We began with a 64-residue minibinder set against a PARP catalytic domain-containing protein from Salmoninae, whose sequence here may represent a single domain. All the structures and changes in binding came from computation, and none from experiment.

The target was this: MDNFLDTGEHPEDQRTYVMFHGTSIEAAEMIKKNGFTPSRADISMLGAGVYVTRDIQKACNYPPGVSKSKRRVLKVRVDVGKVKIIDKQDHPMQKTWHTEHGYDTAWVPPGVNMVESNRQENCVYDPTRIKVMEVMKVNKKTM

And the starting binder was this: MSRLERLAKKQGVTKEEAEAYLLAMMAGAEFYPPSRPSPEAKRLRKALIKFYKLYLEELYKEKQ

A model of the two together, with the target as the first chain:
Amino acid sequence: MDNFLDTGEHPEDQRTYVMFHGTSIEAAEMIKKNGFTPSRADISMLGAGVYVTRDIQKACNYPPGVSKSKRRVLKVRVDVGKVKIIDKQDHPMQKTWHTEHGYDTAWVPPGVNMVESNRQENCVYDPTRIKVMEVMKVNKKTM
Amino acid sequence: MSRLERLAKKQGVTKEEAEAYLLAMMAGAEFYPPSRPSPEAKRLRKALIKFYKLYLEELYKEKQ
Repeated sequence: MDNFLDTGEHPEDQRTYVMFHGTSIEAAEMIKKNGFTPSRADISMLGAGVYVTRDIQKACNYPPGVSKSKRRVLKVRVDVGKVKIIDKQDHPMQKTWHTEHGYDTAWVPPGVNMVESNRQENCVYDPTRIKVMEVMKVNKKTM
Repeated sequence: MSRLERLAKKQGVTKEEAEAYLLAMMAGAEFYPPSRPSPEAKRLRKALIKFYKLYLEELYKEKQ
């Protein structure tokens, strides 16, 4: 059963959560057709993976510089596996949580000053843990 | 010269930086992480945001 967890609450291991991924129209089409492609480890805050959030407002503001009419929000189901909390910049496991320590998802809590939005974030190493449920438009009343 | 290379050059970013940014946007990753980035990182992020906006605008025109 897919339940929403409050965005500040620690996700439980081995659970499935509904999350959101903000992107462009063009990228949403490619992702729906081909699945997610992980980011590069050397330039990504939490290393290689797909970045998703339970905070729909964060997703609606992504990508930066793209108008709302050209944005999409992917509603996704995520099997989080084993979760590591990364709660500060320069955490010892910030980019090694998967490769050296066997976690499947890294979670940054809201309010820890790691990202500009200060909203929660998840990095999921294996894109096959993520299933697209719906592609949503962004509008004035975005939830 | 590809669209990516042309637009990257106009915004003063490398092809490699532009490619990494496209992948980051598809993955949802923060390209430059902390709340207090260096001046150089701020400049680069601003250039890449502009690059991506123009890149998408050209793709959109092709679909019309």

I'll flag the target's residues as we go, so any others belong to the binder. Along the binder's second helix, L23 lay against target S39 and R40, M26 rested on target A27 and M30, and A27 shared a backbone hydrogen bond with target Y51. The following loop ran past target Y51, Y62 and I43. The third helix set I49 and Y52 against the target's P63 to V66 stretch, and formed salt bridges from R45 to target E116 and from K63 to target E29. Each round made mutations in the best design so far, which I'll call the baseline.

Round one tried Y52M/Y60A in the third helix. Y52 had hydrogen-bonded to target S24 and touched target P63 and V66, while Y60 leaned on target K70. The pair was predicted to diminish binding, and the variant could not be placed reliably. Losing two aromatic rings and a hydrogen bond was a plausible cause, though the two mutations' effects could not be separated.

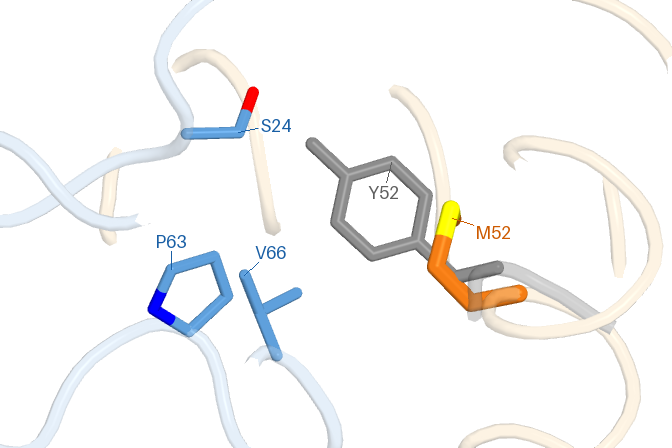
Y52M beside target S24, P63 and V66, with the old side chain gray, the new one orange and target residues blue. Throughout, dashed lines are the polar contacts of just the one model drawn; the discussion ignores those that don't recur across predictions.

Round two made P34A in the loop, where the proline touched target Q89. Predicted binding was essentially unchanged, and the baseline stayed. Alanine made no lasting contact, which suggested that neither the proline's rigid ring nor its contact mattered much.

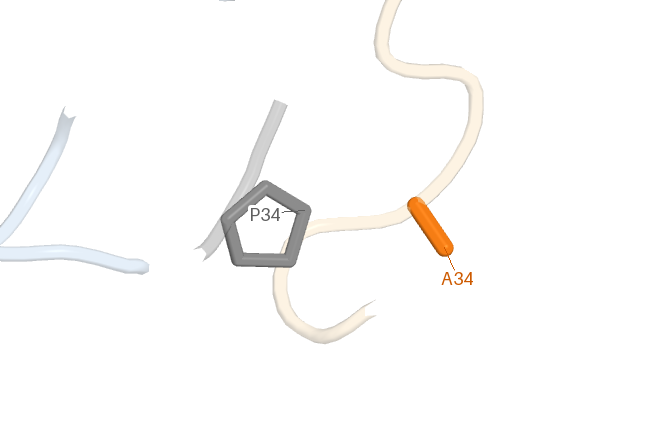
P34A, with the old binder laid onto the new pose and no target residue close enough to draw.

In round three came M25F/K63H. M25, in the second helix, had rested on target Y62, and K63 had paired with target E29. This was a poorer predicted binder, with no dependable pose. A rigid ring may have fitted less easily than flexible methionine, or the shorter, mostly neutral histidine may have given up the salt bridge.

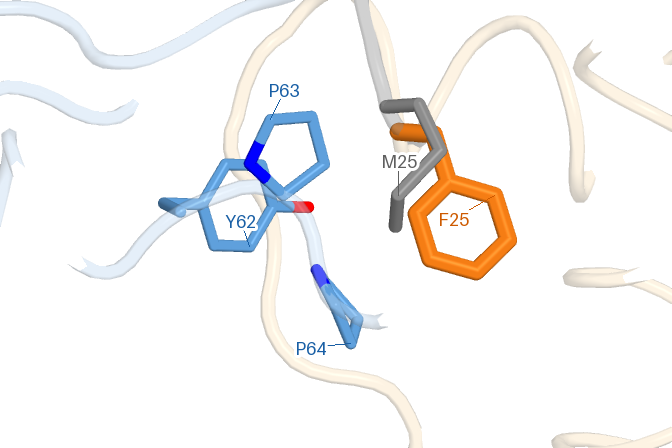
M25F near target Y62, P63 and P64.

Round four tested G28F at the start of the loop, where glycine only grazed target H21, Y51, Y62 and E121. The mutation was predicted to diminish binding and left the binder's placement uncertain. Glycine has no side chain, and with those neighbours so near, there was probably little room for a ring.

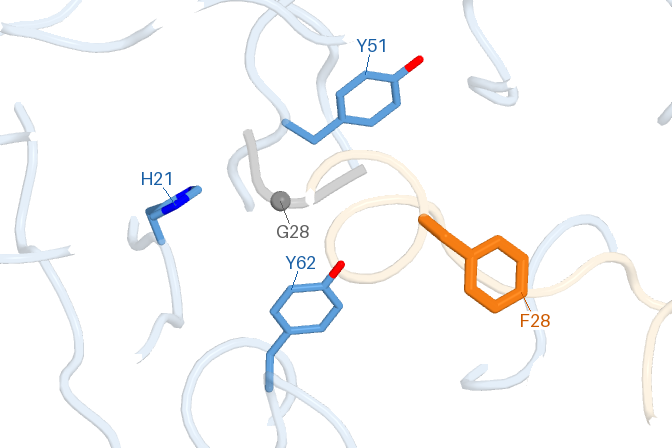
G28F laid onto the earlier design's pose, with target H21, Y51 and Y62.

Round five, G28Q, put a flexible, polar side chain among the same lightly touched neighbours. The result was a far poorer predicted binder that found no convincing pose. Glutamine could in principle have hydrogen-bonded there, so the trouble seemed to lie in space or backbone shape more than polarity.

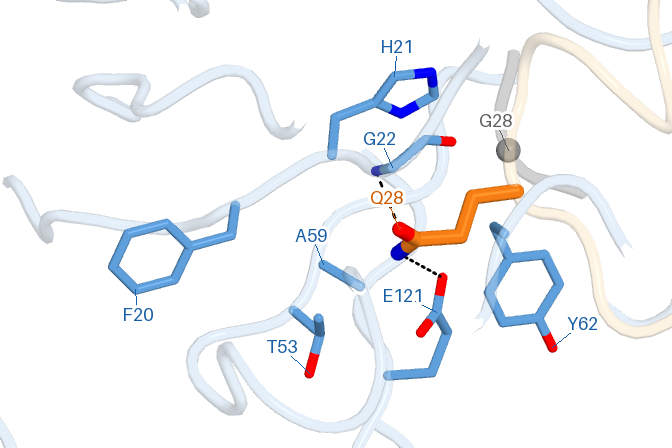
G28Q among target residues including H21, Y62 and E121.

Round six moved one residue along, to A29P. The alanine had sat against target Y51 and hydrogen-bonded through its backbone to target Y62. Proline was predicted to diminish binding, and no trustworthy pose emerged. It lacks an amide hydrogen and restricts the backbone, either of which might have disrupted that bond.

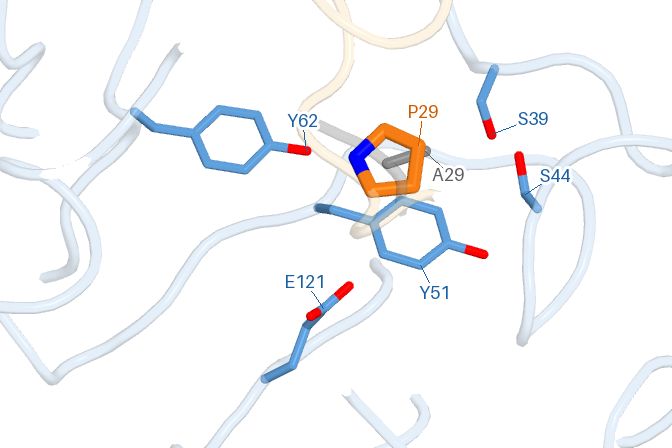
A29P with target S39, S44, Y51, Y62 and E121.

With G28Y, round seven returned to the glycine that skimmed target H21, Y51, Y62 and E121. It gave a much poorer predicted binder, again without a settled placement. Any stacking or hydrogen bonding that tyrosine offered apparently could not make up for its bulk.

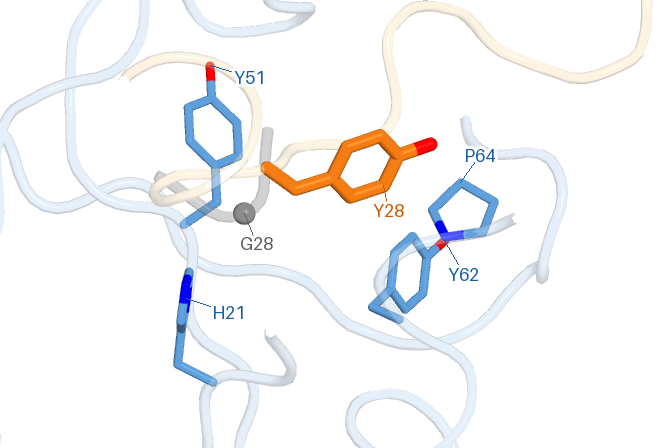
G28Y near target H21, Y51, Y62 and P64.

Round eight tried a smaller, branched side chain in that same spot, G28V. This was predicted to diminish binding sharply, and the pose was unresolved. Aromatic, polar and aliphatic replacements had now all lost to glycine. I would infer a very tight space, or a backbone turn that only glycine adopts comfortably.

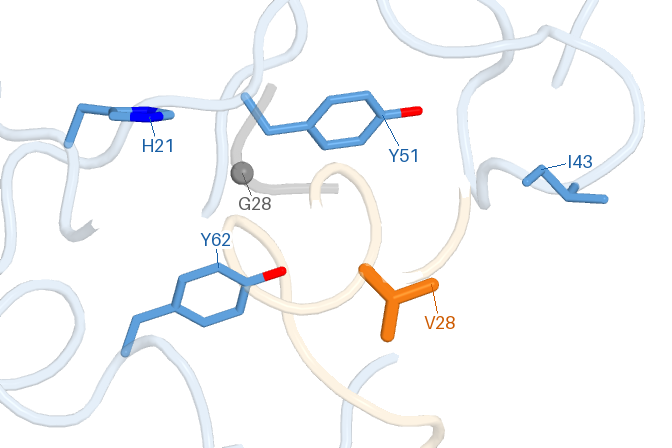
G28V laid onto the earlier design's pose, with target H21, I43, Y51 and Y62.

Round nine, still working from the starting design, made Y60R where the tyrosine lay against target K70. It was predicted to boost binding and became the baseline. Arginine kept touching target K70, despite their like charges, and added a salt bridge to target E26, while L56 lost contact with target S24. The new charge pair may have outweighed the repulsion, at least in this version of the binder.

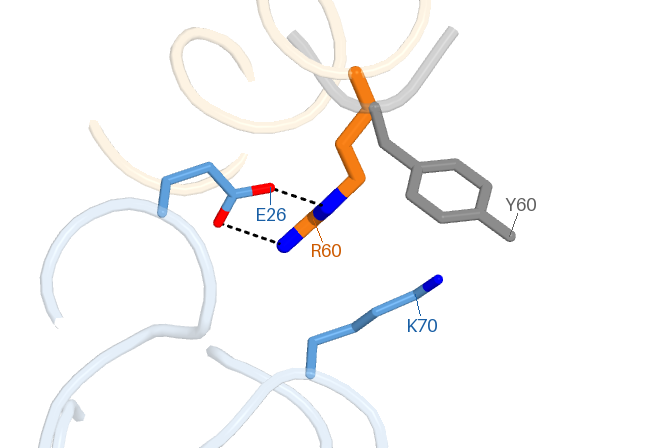
Y60R with target E26 and K70.

Round ten combined E16P/L23I/R45S/L56Y. In the baseline, E16 brushed target R40, L23 lay on target T37, S39 and R40, R45 paired with target E116, and L56 touched target E26. Together they made a far poorer predicted binder, with no reliable pose. A proline within a helix and the removal of a salt bridge were both reasonable suspects, but neither was tested alone.

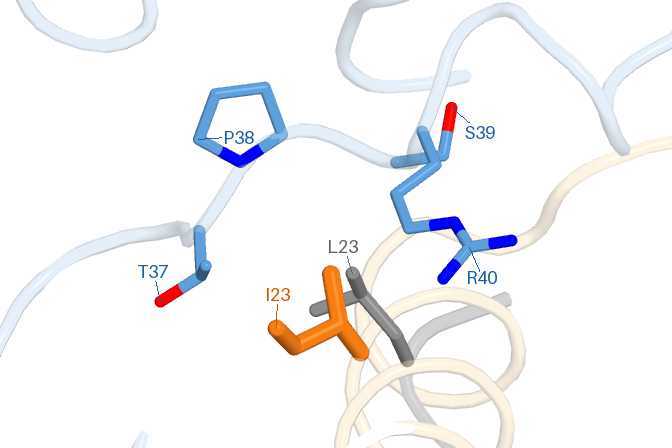
L23I beside target T37, P38, S39 and R40.

Round eleven was Y21I, at a second-helix position that made only glancing contact with target P64. The mutation was predicted to diminish binding and was dropped. Isoleucine made equally faint contact with target I43, so the contacts did not explain the loss.

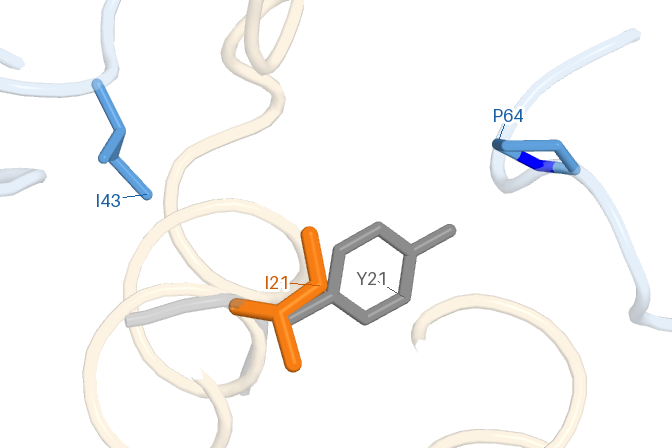
Y21I with target I43 and P64.

In round twelve, M25V replaced a methionine that rested on target Y62 and, in this baseline, made a backbone hydrogen bond to target T23. The variant was a better predicted binder and was carried forward. Valine touched target P63 instead, and Y52 shifted its packing from target P63 to target S24. Perhaps the shorter side chain let the surrounding residues settle more comfortably.

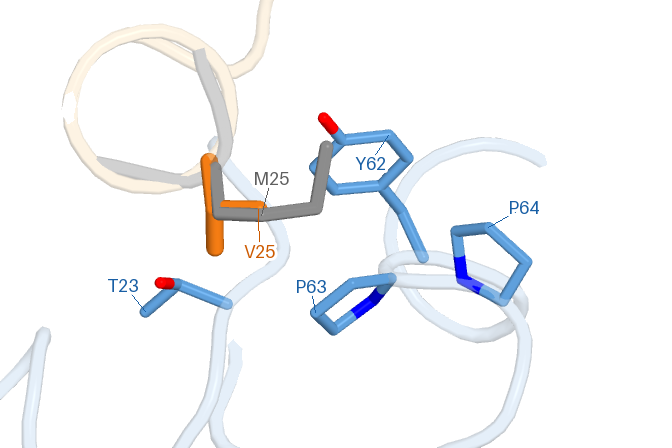
M25V near target T23, Y62, P63 and P64.

Round thirteen made the reversal R60Y, removing the arginine that paired with target E26 and lay beside target K70. Predicted binding hardly moved, so R60 stayed. Tyrosine touched target I25 and K70, L56 picked up target S24 and V66, and L59 reached target E26, while A20 left target I43. That packing may have compensated for the salt bridge. In any case, arginine's earlier advantage was not evident with V25 present.

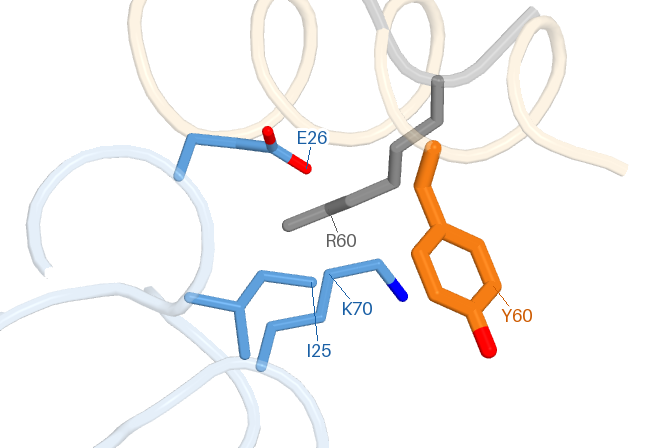
R60Y with target I25, E26 and K70.

Round fourteen brought L23N/S35G. L23 was then resting on target R40, and S35, in the loop, scarcely reached target Q89. The pair was predicted to boost binding, and both entered the baseline. N23 hydrogen-bonded to the backbone of target P38 and R40 while lying against target S39 and R40, and G35 made no persistent contact. Elsewhere, Y32 gained a backbone hydrogen bond with target I43 and Y52 regained target P63, although A20 lost target R40 and M26 lost its backbone bond to target H21. Asparagine's amide suits the exposed backbone of a loop, making it an attractive explanation, but glycine's flexibility could also have helped.

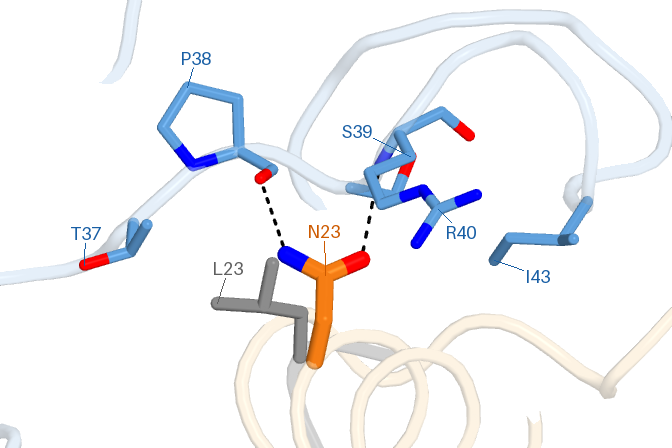
L23N beside target T37, P38, S39, R40 and I43.

Round fifteen tried E16D/A27I/G28F/L56H. E16 had grazed target R40, A27 had touched target S39 and bonded to the backbone of target Y51, G28 had skimmed its usual neighbours, and L56 had rested on target E26. The set was predicted to diminish binding greatly, leaving no credible pose. G28F had already been unfavorable alone, and enlarging the adjacent alanine may have added to the crowding.

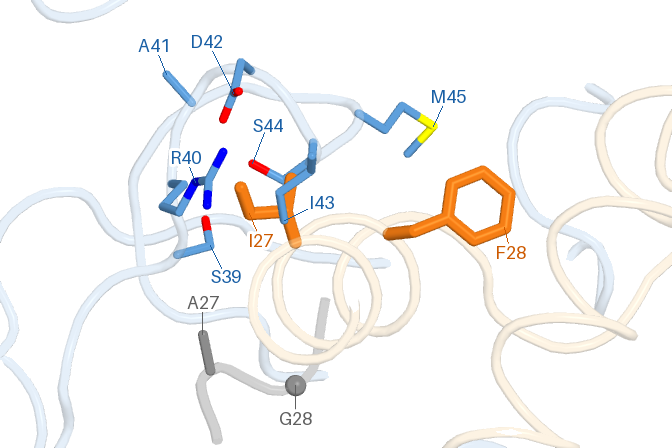
A27I/G28F laid onto the earlier design's pose, with target S39 through M45.

Round sixteen introduced M26Y/R36A/R45K/R60E. M26 had lain on target A27 and I31, and the three arginines had formed salt bridges with target D90, E116 and E26, respectively. Out came a better predicted binder, which took over as the baseline. Y26 covered target E26, A27 and M30 and hydrogen-bonded to that glutamate. A36 had no stable contact, K45 kept the bridge to target E116, and E60 paired with target K70. E30, L56 and L59 gained packing, while V25 and Y52 drew away from target P63. Turning repulsion at target K70 into attraction may have helped, but no single mutation could claim the gain.

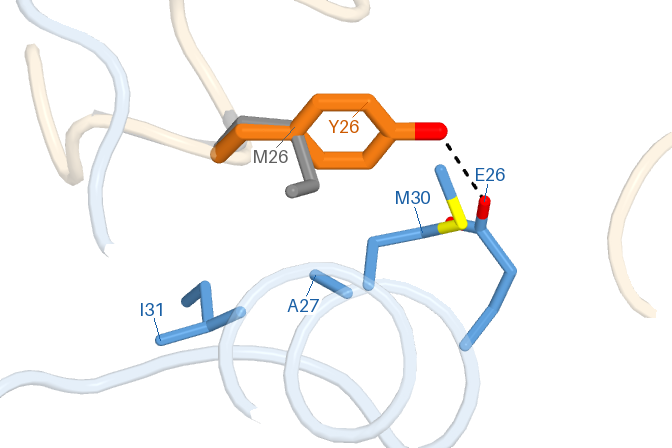
M26Y against target E26, A27, M30 and I31.

Round seventeen made Y26L, replacing the tyrosine that bonded to target E26 and covered target A27 and M30. Predicted binding stayed about level, and the baseline kept Y26. Leucine held on to target A27 and M30 without the hydrogen bond, and L56 gained target S24. Covering that nonpolar patch therefore seemed sufficient.

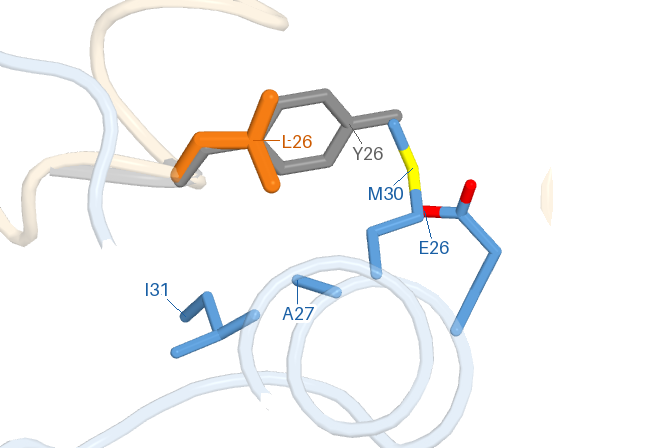
Y26L against target E26, A27, M30 and I31.

Round eighteen tested V25M, where valine by now only brushed target H21, T23, A27, Y62 and P63. Restoring methionine was predicted to diminish binding, so valine remained. M25 again rested on target Y62, and Y52 moved its packing from target S24 back to target P63. This mirrored round twelve and supported the idea that a compact residue here let its neighbours sit better.

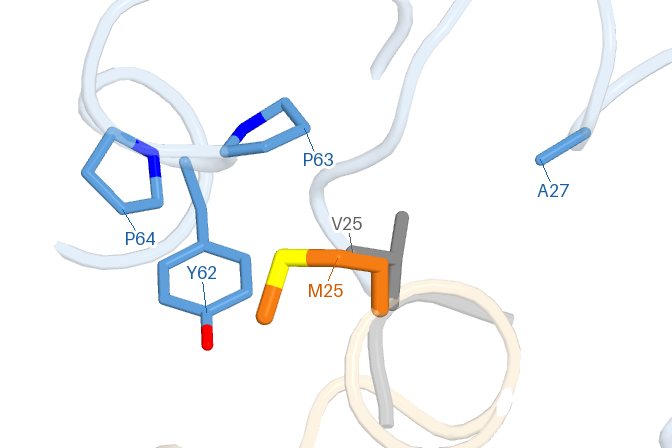
V25M near target A27, Y62, P63 and P64.

Round nineteen combined V25M/Y32N/A36P/E60R. V25 had only those light contacts, A36 had no steady ones, and E60 paired with target K70. Y32 lay on target S44 and M45, hydrogen-bonded to target Q89 and shared a backbone bond with target I43. The variant was a far poorer predicted binder. N32 kept only the backbone bond, M25 returned to target Y62, P36 stayed unengaged, and R60 paired with target E26 beside the like-charged target K70. V25M had already been costly alone, and losing the tyrosine's contacts plausibly added to that.

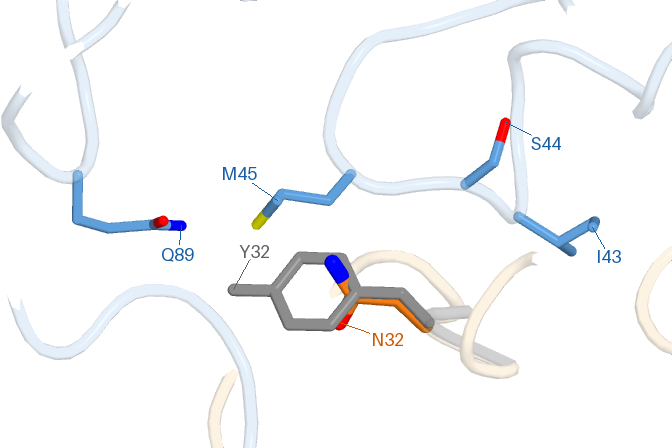
Y32N beside target I43, S44, M45 and Q89.

The best design overall was thus the one from round sixteen, carrying L23N/M25V/M26Y/S35G/R36A/R45K/Y60E. It was a far better predicted binder than the start, with a confidently modelled interface.

Its sequence was this: MSRLERLAKKQGVTKEEAEAYLNAVYAGAEFYPPGAPSPEAKRLKKALIKFYKLYLEELEKEKQ

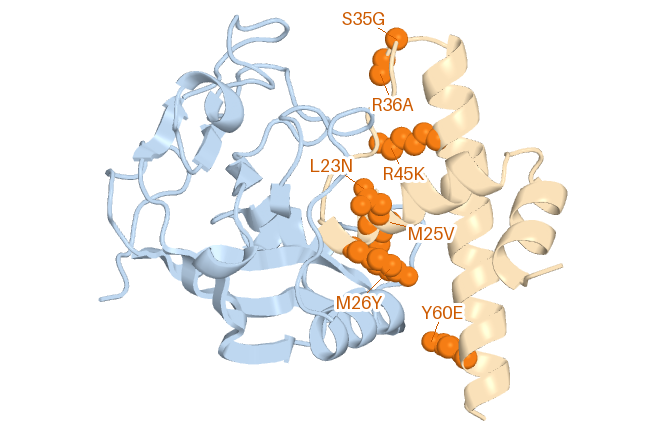
The whole final complex, with the target pale blue, the binder pale orange and side chains that differ from the start as orange spheres.

So what did this target want? The predictions favored a close-fitting stretch of small residues, with glycine at binder position 28 and alanines on either side making backbone hydrogen bonds to target Y51 and Y62. Around it, they favored compact valine over methionine at 25, and accepted either tyrosine or leucine at 26 to cover target A27 and M30. The best design also offered an asparagine at 23 to the target's loop backbone and a tyrosine at 32 to target S44, M45 and Q89, though neither was tested alone.

Along the third helix, the favored design kept I49, Y52 and L56 for packing, with positive side chains at 45 and 63 facing target E116 and E29. Position 60 was more accommodating, since glutamate could pair with target K70 and arginine with target E26. What the predictions argued against was isoleucine in place of Y21, proline at 29, combinations that stripped the rings from 32 or 52 and, most consistently, every side chain tried at 28.